# A nanobody against a Marchantiales HMA domain-containing protein

We start with a nanobody that reaches across a helix and a neighbouring strand of its target, an HMA domain-containing protein from Marchantiales. Every structure and outcome here is a model's prediction, plausible but untested by experiment.

The target: MSNSGYNEFFNYMPQLVQEDGSSDEDEGLITVVLKMPLLTDESEERVQQKLKAVEGVSSVHIDVTRHKVTVKGTAEPATVLAKARKVMPQTELW

The starting nanobody: QVQLVESGGGLVQAEGSLRLSCLVSGDVSDIQSEGWYRQAPGKQREFVARIYSDGTIHYADSVRGRFTISKDNSKKTLYLQMGSLQPEDTAVYYCRLNAGNFYWGQGTQVTVSS

A model of the two together, with the target as the first chain:
Amino acid sequence: MSNSGYNEFFNYMPQLVQEDGSSDEDEGLITVVLKMPLLTDESEERVQQKLKAVEGVSSVHIDVTRHKVTVKGTAEPATVLAKARKVMPQTELW
Amino acid sequence: QVQLVESGGGLVQAEGSLRLSCLVSGDVSDIQSEGWYRQAPGKQREFVARIYSDGTIHYADSVRGRFTISKDNSKKTLYLQMGSLQPEDTAVYYCRLNAGNFYWGQGTQVTVSS
């Protein structure tokens, strides 16, 4: 895999909110990390949209290559997991 | 308002090359990834290439080794360099921005003749 464009990609993008640093101090914020093993490049958009629609979810970050989904917000972990399993029954906590 | 405008499509002979551009305008935060998708007549839209915010790049198997995704931060422009083009690469190519919501361009036609 080529790294030739690696260093240039961050120059115009806003820095991503780091899951462990900048949001831990907000009252009530919860991070749920999921493994969704059937994620594909073609299903990414629908999965992200469905999880973002859950009440209390602020952001959804998907890494298709690792099948890793990070959900942040005020929604309880059990609620997030239940919704994710409706989308993809094989979903597990990371 | 976030807008994505593709350009660079056209008609090219097999084994030829094209470079697609996608200009991103408007204010956008929390970019997670930028990428290219394509849709051939009568087929579902399919993934082509993606750059994640951490610089990681992923290609569909069908284009790996022939296509190169890149971006120019100073111009807010995403590129797709397409080489060794074949008739099966004929499609409307769309750029996509994922910043929590998904934003799509209008598409640019690429036609590869044999």
């Amino acid at each position: 895999m080529s790294n030739s464009g690696y260093n240039e990609f961050f120059n115009y993008m806003p820095q991503l909110v780091q899951e462990d640093g900048s949001s831990d101090e907000d009252e009530g914020l919860i991070t749920v990390v999921l493994k969704m093993p059937l994620l594909t490049d073609e299903s990414e958009e629908r999965v992200q949209q469905k999880l973002k629609a859950v009440e209390g979810v602020s952001s959804v970050h998907i890494d298709v290559t690792r099948h890793k989904v990070t959900v942040k917000g005020t929604a309880e972990p059990a609620t997030v997991l239940a919704k994710a399993r409706k989308v993809m029954p094989q979903t597990e906590l990371w | 308002q976030v807008q994505l405008v593709e350009s660079g499509g056209g008609l090219v002979q097999a084994e030829g090359s094209l470079r697609l551009s996608c200009l991103v305008s408007g204010d956008v935060s929390d970019i997670q990834s930028e990428g290219w998708y394509r849709q051939a007549p009568g087929k579902q839209r399919e993934f082509v290439a993606r750059i994640y915010s951490d610089g990681t790049i992923h290609y569909a198997d069908s284009v790996r080794g022939r296509f190169t995704i890149s971006k120019d931060n100073s111009k807010k422009t995403l590129y797709l360099q397409m080489g060794s083009l074949q008739p099966e690469d004929t499609a409307v190519y769309y750029c996509r921005l994922n910043a929590g919501n998904f934003y799509w361009g209008q598409g640019t036609q690429v036609t590869v003749s044999s």

Numbering runs sequentially along each chain, without an antibody scheme.

The site is acidic. The binder's R50, in CDR2, forms salt bridges with the target's D41 and E44, while H58 hydrogen-bonds to D41 and framework F47 lies against that loop. CDR3 follows the target's helix: R96 pairs with E44, N98 bonds to Q48, and F102 rests on E45 and Q48. The binder's Q32 and Y52 bond to the target's backbone at V60 and V64.

Each step mutates the best design so far, which we call the reference.

## 1. R50->T, I51->P and G100->T

With R50->T, I51->P and G100->T, predicted binding is diminished. The model cannot place this binder with confidence. Threonine at CDR2 position 50 lacks the charge that paired with the target's D41 and E44, proline may distort the strand beside it, and a branched residue at 100 may disturb the CDR3 backbone that bonded to Q48 and K52. We cannot separate these effects, and we keep the starting design.

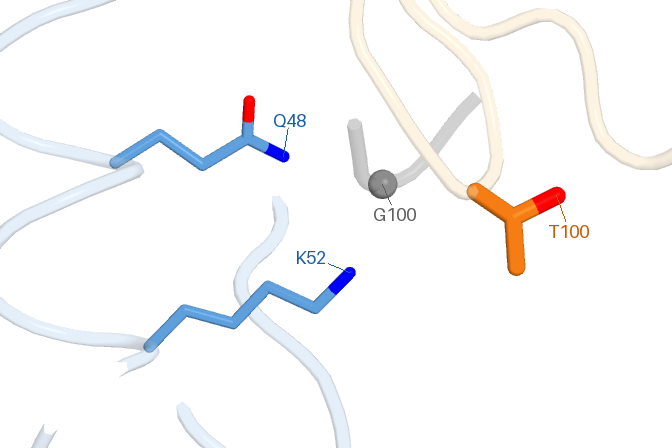
G100->T near the target's Q48 and K52, with the old side chain gray, the new one orange and target residues blue. These views use one predicted model apiece and draw its polar contacts as dashes; the discussion ignores those that don't recur across predictions.

## 2. D30->P, I57->M and G100->Q

The D30->P, I57->M, G100->Q variant's predicted grip is tighter than before. The pose shifts, and Q100 keeps the backbone bond to the target's Q48, gives up the one to K52, rests against S59 and bonds to the backbone of V60. Positions 30, in CDR1, and 57, in CDR2, make no lasting contact before or after. No single mutation can claim the gain yet, and all three enter the reference.

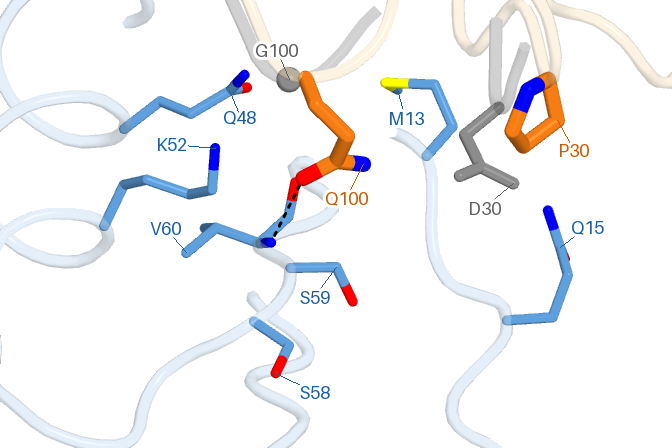
G100->Q and D30->P, with the old binder laid onto the new pose, near the target's M13, Q48, K52, S59 and V60.

## 3. P30->L

P30->L yields a much looser predicted binder. No reliable pose emerges, although P30 has no steady partner on the target, so contacts do not explain the loss. Perhaps proline's ring holds CDR1 in a useful shape. We keep it.

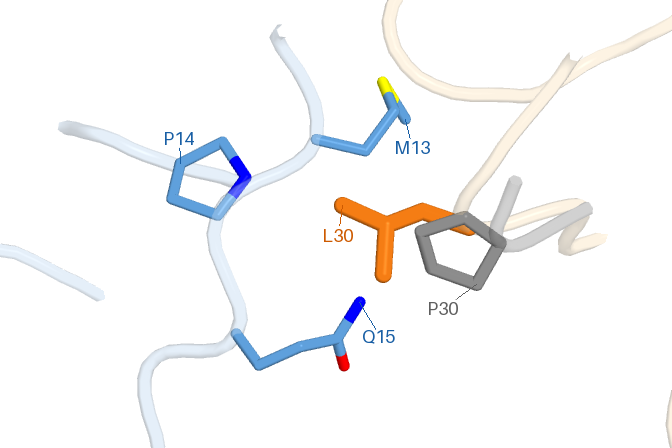
P30->L, laid onto the earlier pose, near the target's M13, P14 and Q15.

## 4. F102->Y

Against the reference, F102->Y is predicted to leave a far poorer binder. The phenylalanine lies on the target's E45 and Q48, whose side-chain carbons offer a ring some packing surface. Tyrosine adds only a hydroxyl, yet the placement becomes uncertain. That polar group may be hard to accommodate in this version of the binder, so F102 stays.

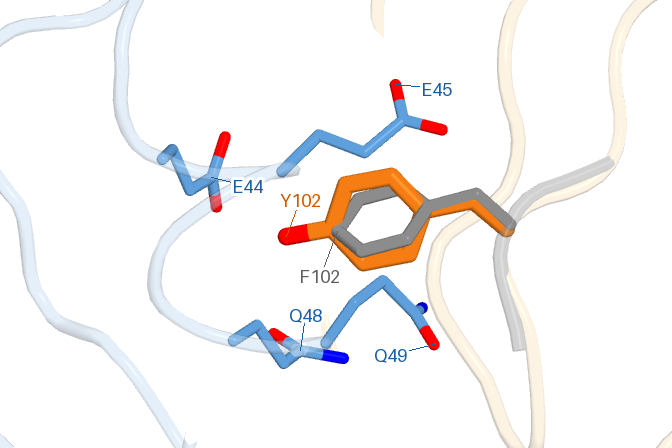
F102->Y, laid onto the earlier pose, beside the target's E44, E45, Q48 and Q49.

## 5. R96->V

Now take R96->V: modelled binding is diminished. Arginine reaches from CDR3 to form a salt bridge with the target's E44. Valine is short and neutral, and the model finds no convincing pose for it. The lost charge pair is the likely cause, and we retain R96.

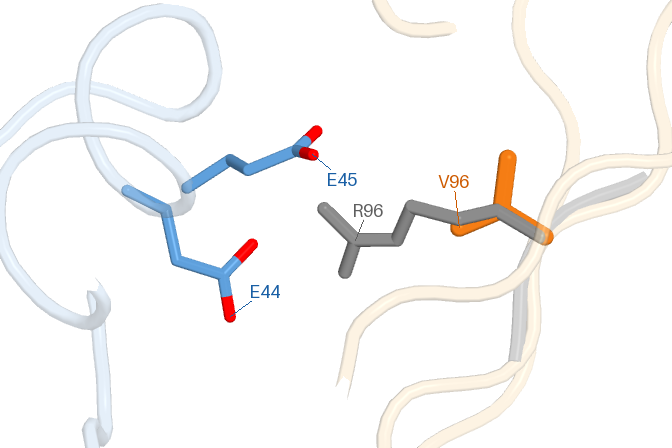
R96->V, laid onto the earlier pose, near the target's E44 and E45.

## 6. P30->D

The P30->D variant's computed grip is far looser than before. This restores the original CDR1 residue, and the binder no longer docks convincingly. So proline matters alongside M57 and Q100, even without a steady contact. Since both greasy leucine and charged aspartate fare badly, loop shape seems a likelier reason than charge. P30 remains.

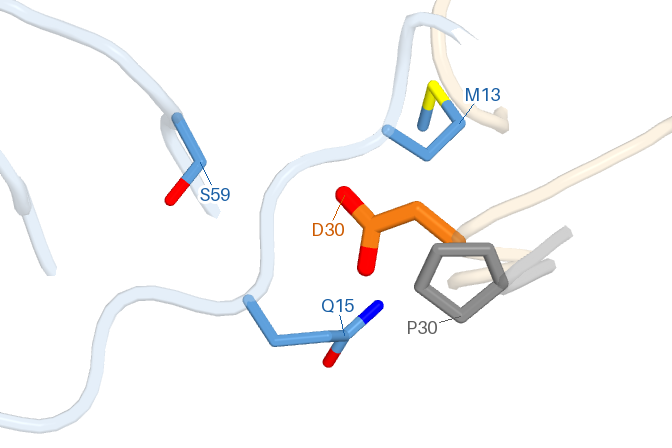
P30->D, laid onto the earlier pose, near the target's M13, Q15 and S59.

## 7. A99->S and F102->L

A99->S and F102->L together yield a much looser binder in the model. We get no dependable pose. Leucine removes the flat ring that covered the target's E45 and Q48, while serine adds polarity at a CDR3 position without a regular partner. The ring is the natural suspect, but either mutation could be responsible, and neither is kept.

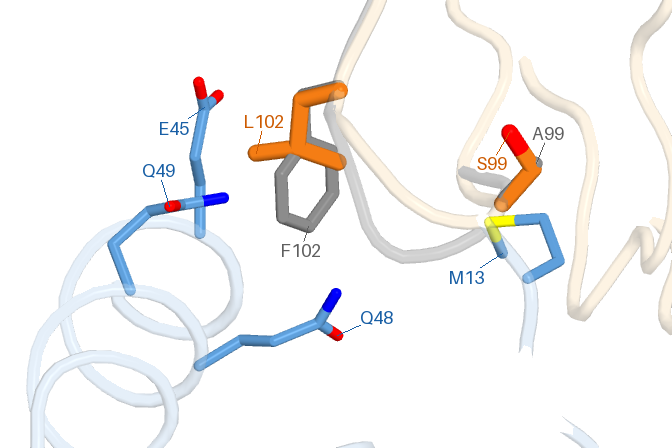
F102->L and A99->S, laid onto the earlier pose, near the target's M13, E45, Q48 and Q49.

## 8. Q32->Y

Q32->Y is predicted to leave a far poorer binder than the reference. In CDR1, glutamine bonds to the backbone of the target's V60 and leans on H61. With tyrosine, the pose is unresolved. A slim, flexible amide probably meets this strand in a way that a bulky ring cannot, and Q32 stays.

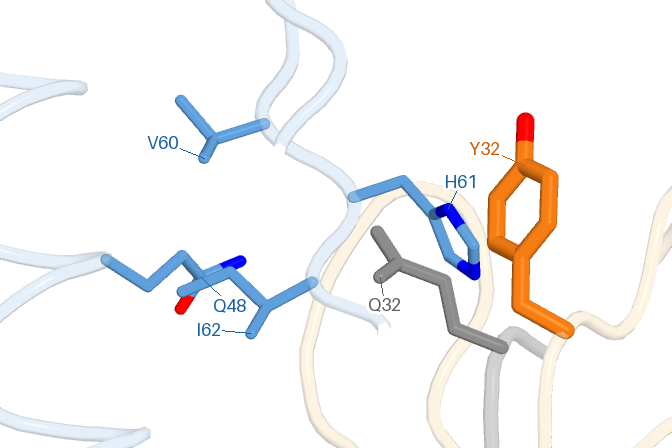
Q32->Y beside the target's Q48, V60, H61 and I62.

## 9. Y52->Q

With Y52->Q, expected binding is diminished. The CDR2 tyrosine bonds to the backbone of the target's V64, whereas glutamine finds no steady partner, perhaps because it is shorter. The binder shifts, bringing F102 against the target's E44 and W104 against E45, but this apparently does not compensate. We keep Y52.

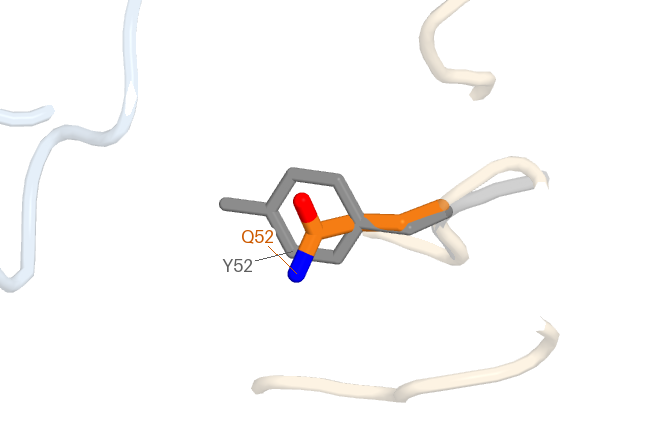
Y52->Q, with the old binder laid onto the new pose and no target residue close enough to draw.

## 10. Y52->R

The Y52->R variant's predicted grip is much looser than before. Arginine is long and can donate hydrogen bonds, yet the model cannot settle on a pose. Reach and positive charge seem no substitute for the rigid ring that presents a hydroxyl to the target's V64. The reference stands.

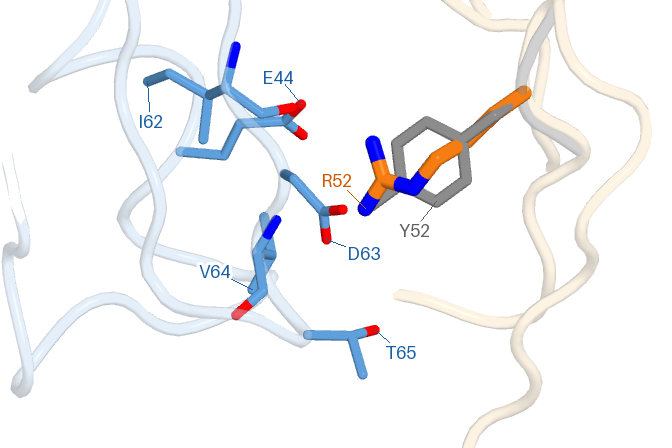
Y52->R, laid onto the earlier pose, near the target's E44 and I62 through T65.

## 11. R50->K

R50->K yields a tighter predicted binder. Lysine preserves the salt bridges to the target's D41 and E44. As the pose shifts, framework Y37 gains a hydrogen bond to the backbone of D41, and the binder's H58 settles against T65. The smaller charged group may let the surfaces fit more closely. K50 joins the reference.

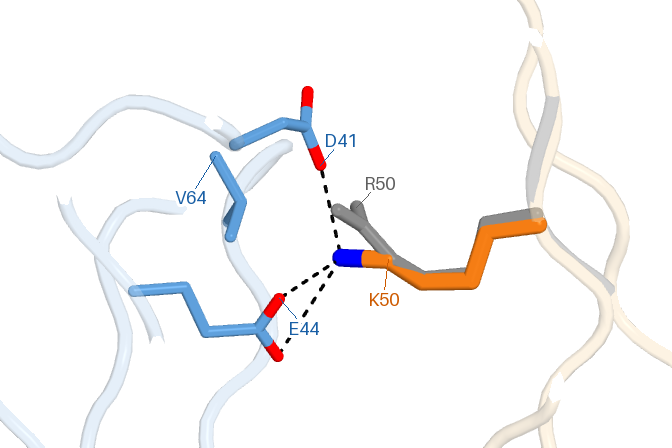
R50->K among the target's D41, E44 and V64.

## 12. Y52->D

Against this reference, Y52->D is predicted to leave a poorer binder. Aspartate loses the bond to the target's V64 and brings negative charge toward an acidic surface. In the shifted pose, the binder's Q100 gains a backbone bond to K52, but H58 lets go of D41. Again, tyrosine stays.

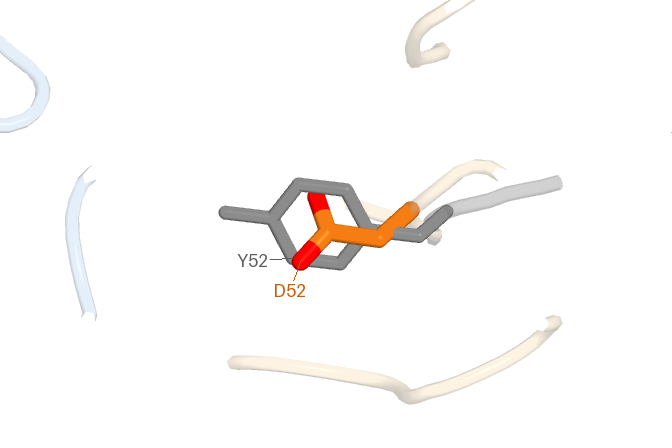
Y52->D, with the old binder laid onto the new pose and no target residue close enough to draw.

## 13. H58->T and Q100->G

With H58->T and Q100->G, computed binding is enhanced. By this point Q100 only grazes the target's Q48 and K52, and returning to glycine restores backbone bonds to both, perhaps through a closer approach of CDR3. Threonine gives up histidine's bond to D41 and merely brushes T65. The contacts point toward glycine, though we have not tested the mutations separately. Both carry forward.

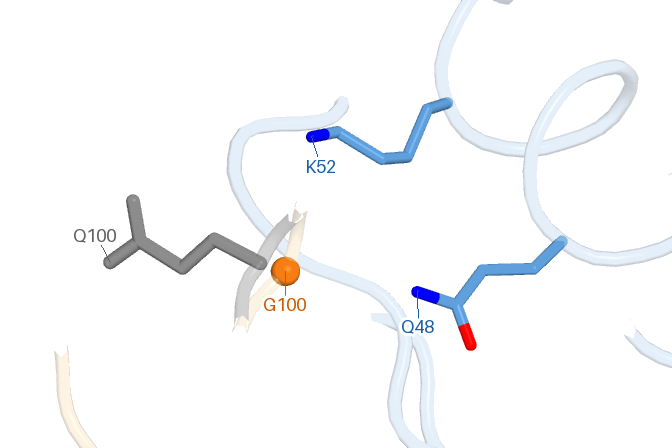
Q100->G, with the old binder laid onto the new pose, beside the target's Q48 and K52.

## 14. I31->V, Y52->K and R96->V

The I31->V, Y52->K, R96->V variant's modelled grip is far looser than before. Lysine bonds to the target's T65 in place of tyrosine's contacts with D63 and V64, V96 loses the salt bridge to E44, and position 31 still has no steady partner.

The binder moves. Its Y37 and F47 now rest on E45 and E42, and T58 bonds to D41, but Q32, Y37 and F47 lose their backbone-mediated hydrogen bonds. The result fits our earlier steps at 52 and 96, without telling us which matters more. We keep none of these.

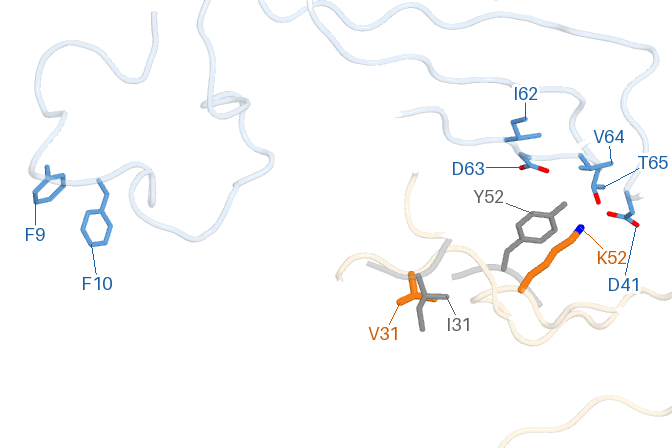
Y52->K and I31->V near the target's F9, F10, D41 and I62 through T65.

## 15. P30->N and F102->Y

P30->N and F102->Y yield a binder predicted to be about equivalent to the reference. Tyrosine keeps the packing on the target's E45 and Q48, and also rests on and hydrogen-bonds to E44. The pose shifts, with the binder's N98 trading Q48 for E44, while N30 makes no steady contact.

Recall that F102->Y alone, and other replacements of P30, were very costly earlier. Their effects appear to depend on the surrounding sequence. With no gain, the reference stays.

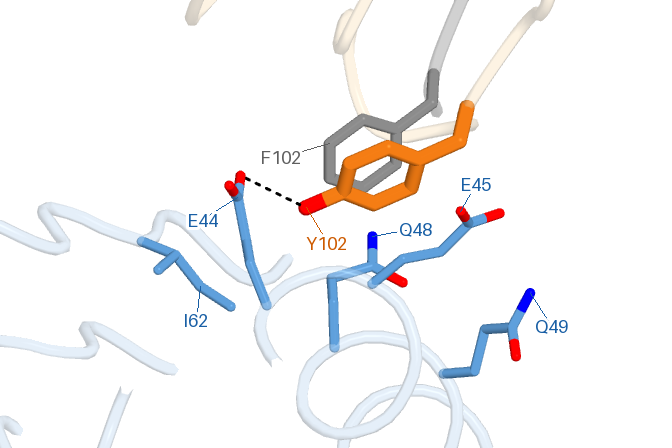
F102->Y against the target's E44, E45, Q48, Q49 and I62.

## 16. P30->Y and S33->R

P30->Y with S33->R is predicted to leave a far poorer binder. S33 only just reaches the target's E44, so arginine might seem a natural partner, but no trustworthy pose results. It could crowd K50 and R96, which already engage E44, or tyrosine could reshape CDR1. We cannot tell which, and we keep neither.

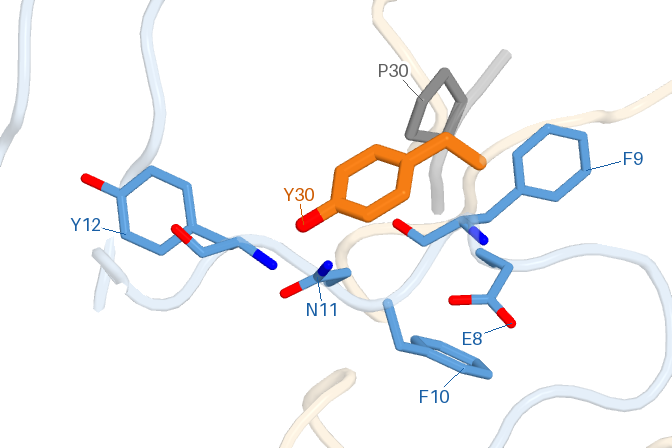
P30->Y, laid onto the earlier pose, near the target's E8, F9, F10, N11 and Y12.

## What this target wants

Our best design comes from step 13 and carries D30->P, R50->K, I57->M and H58->T. It is predicted to bind far better than the start, with moderate confidence in its interface.

Its sequence: QVQLVESGGGLVQAEGSLRLSCLVSGDVSPIQSEGWYRQAPGKQREFVAKIYSDGTMTYADSVRGRFTISKDNSKKTLYLQMGSLQPEDTAVYYCRLNAGNFYWGQGTQVTVSS

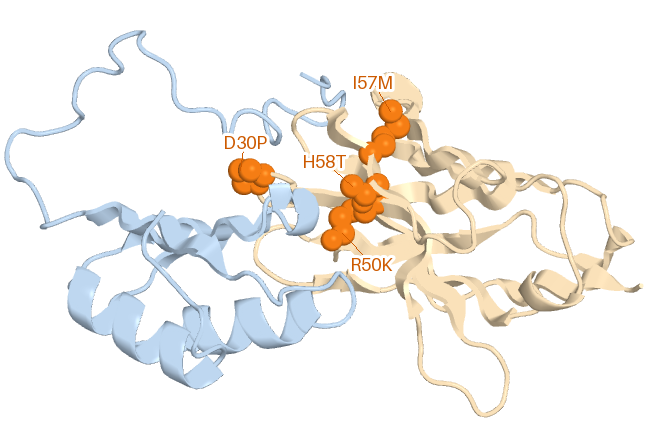
The whole final complex, with the target pale blue, the binder pale orange and side chains that differ from the start as orange spheres.

The predictions favor positive side chains facing the target's D41 and E44: lysine at binder position 50 and arginine at 96. They favor precise backbone partners too, with Q32 meeting the target's V60 and Y52 meeting V64, while framework Y37 and F47 hold the D41–E42 loop.

Along the target's helix, they favor an aromatic ring at 102 over E45 and Q48, with phenylalanine the safer choice. Glycine at 100 suits the final pose, bonding to Q48 and K52, supported by N98 at Q48, N101 at K52 and W104 at E45. Proline is the best-supported choice at 30, despite having no steady contact.

The predictions argue against removing those positive charges, putting a bulky ring at 32, or exchanging Y52 for a charged or amide side chain. Even on this acidic site, they favor keeping well-placed charges over simply adding more.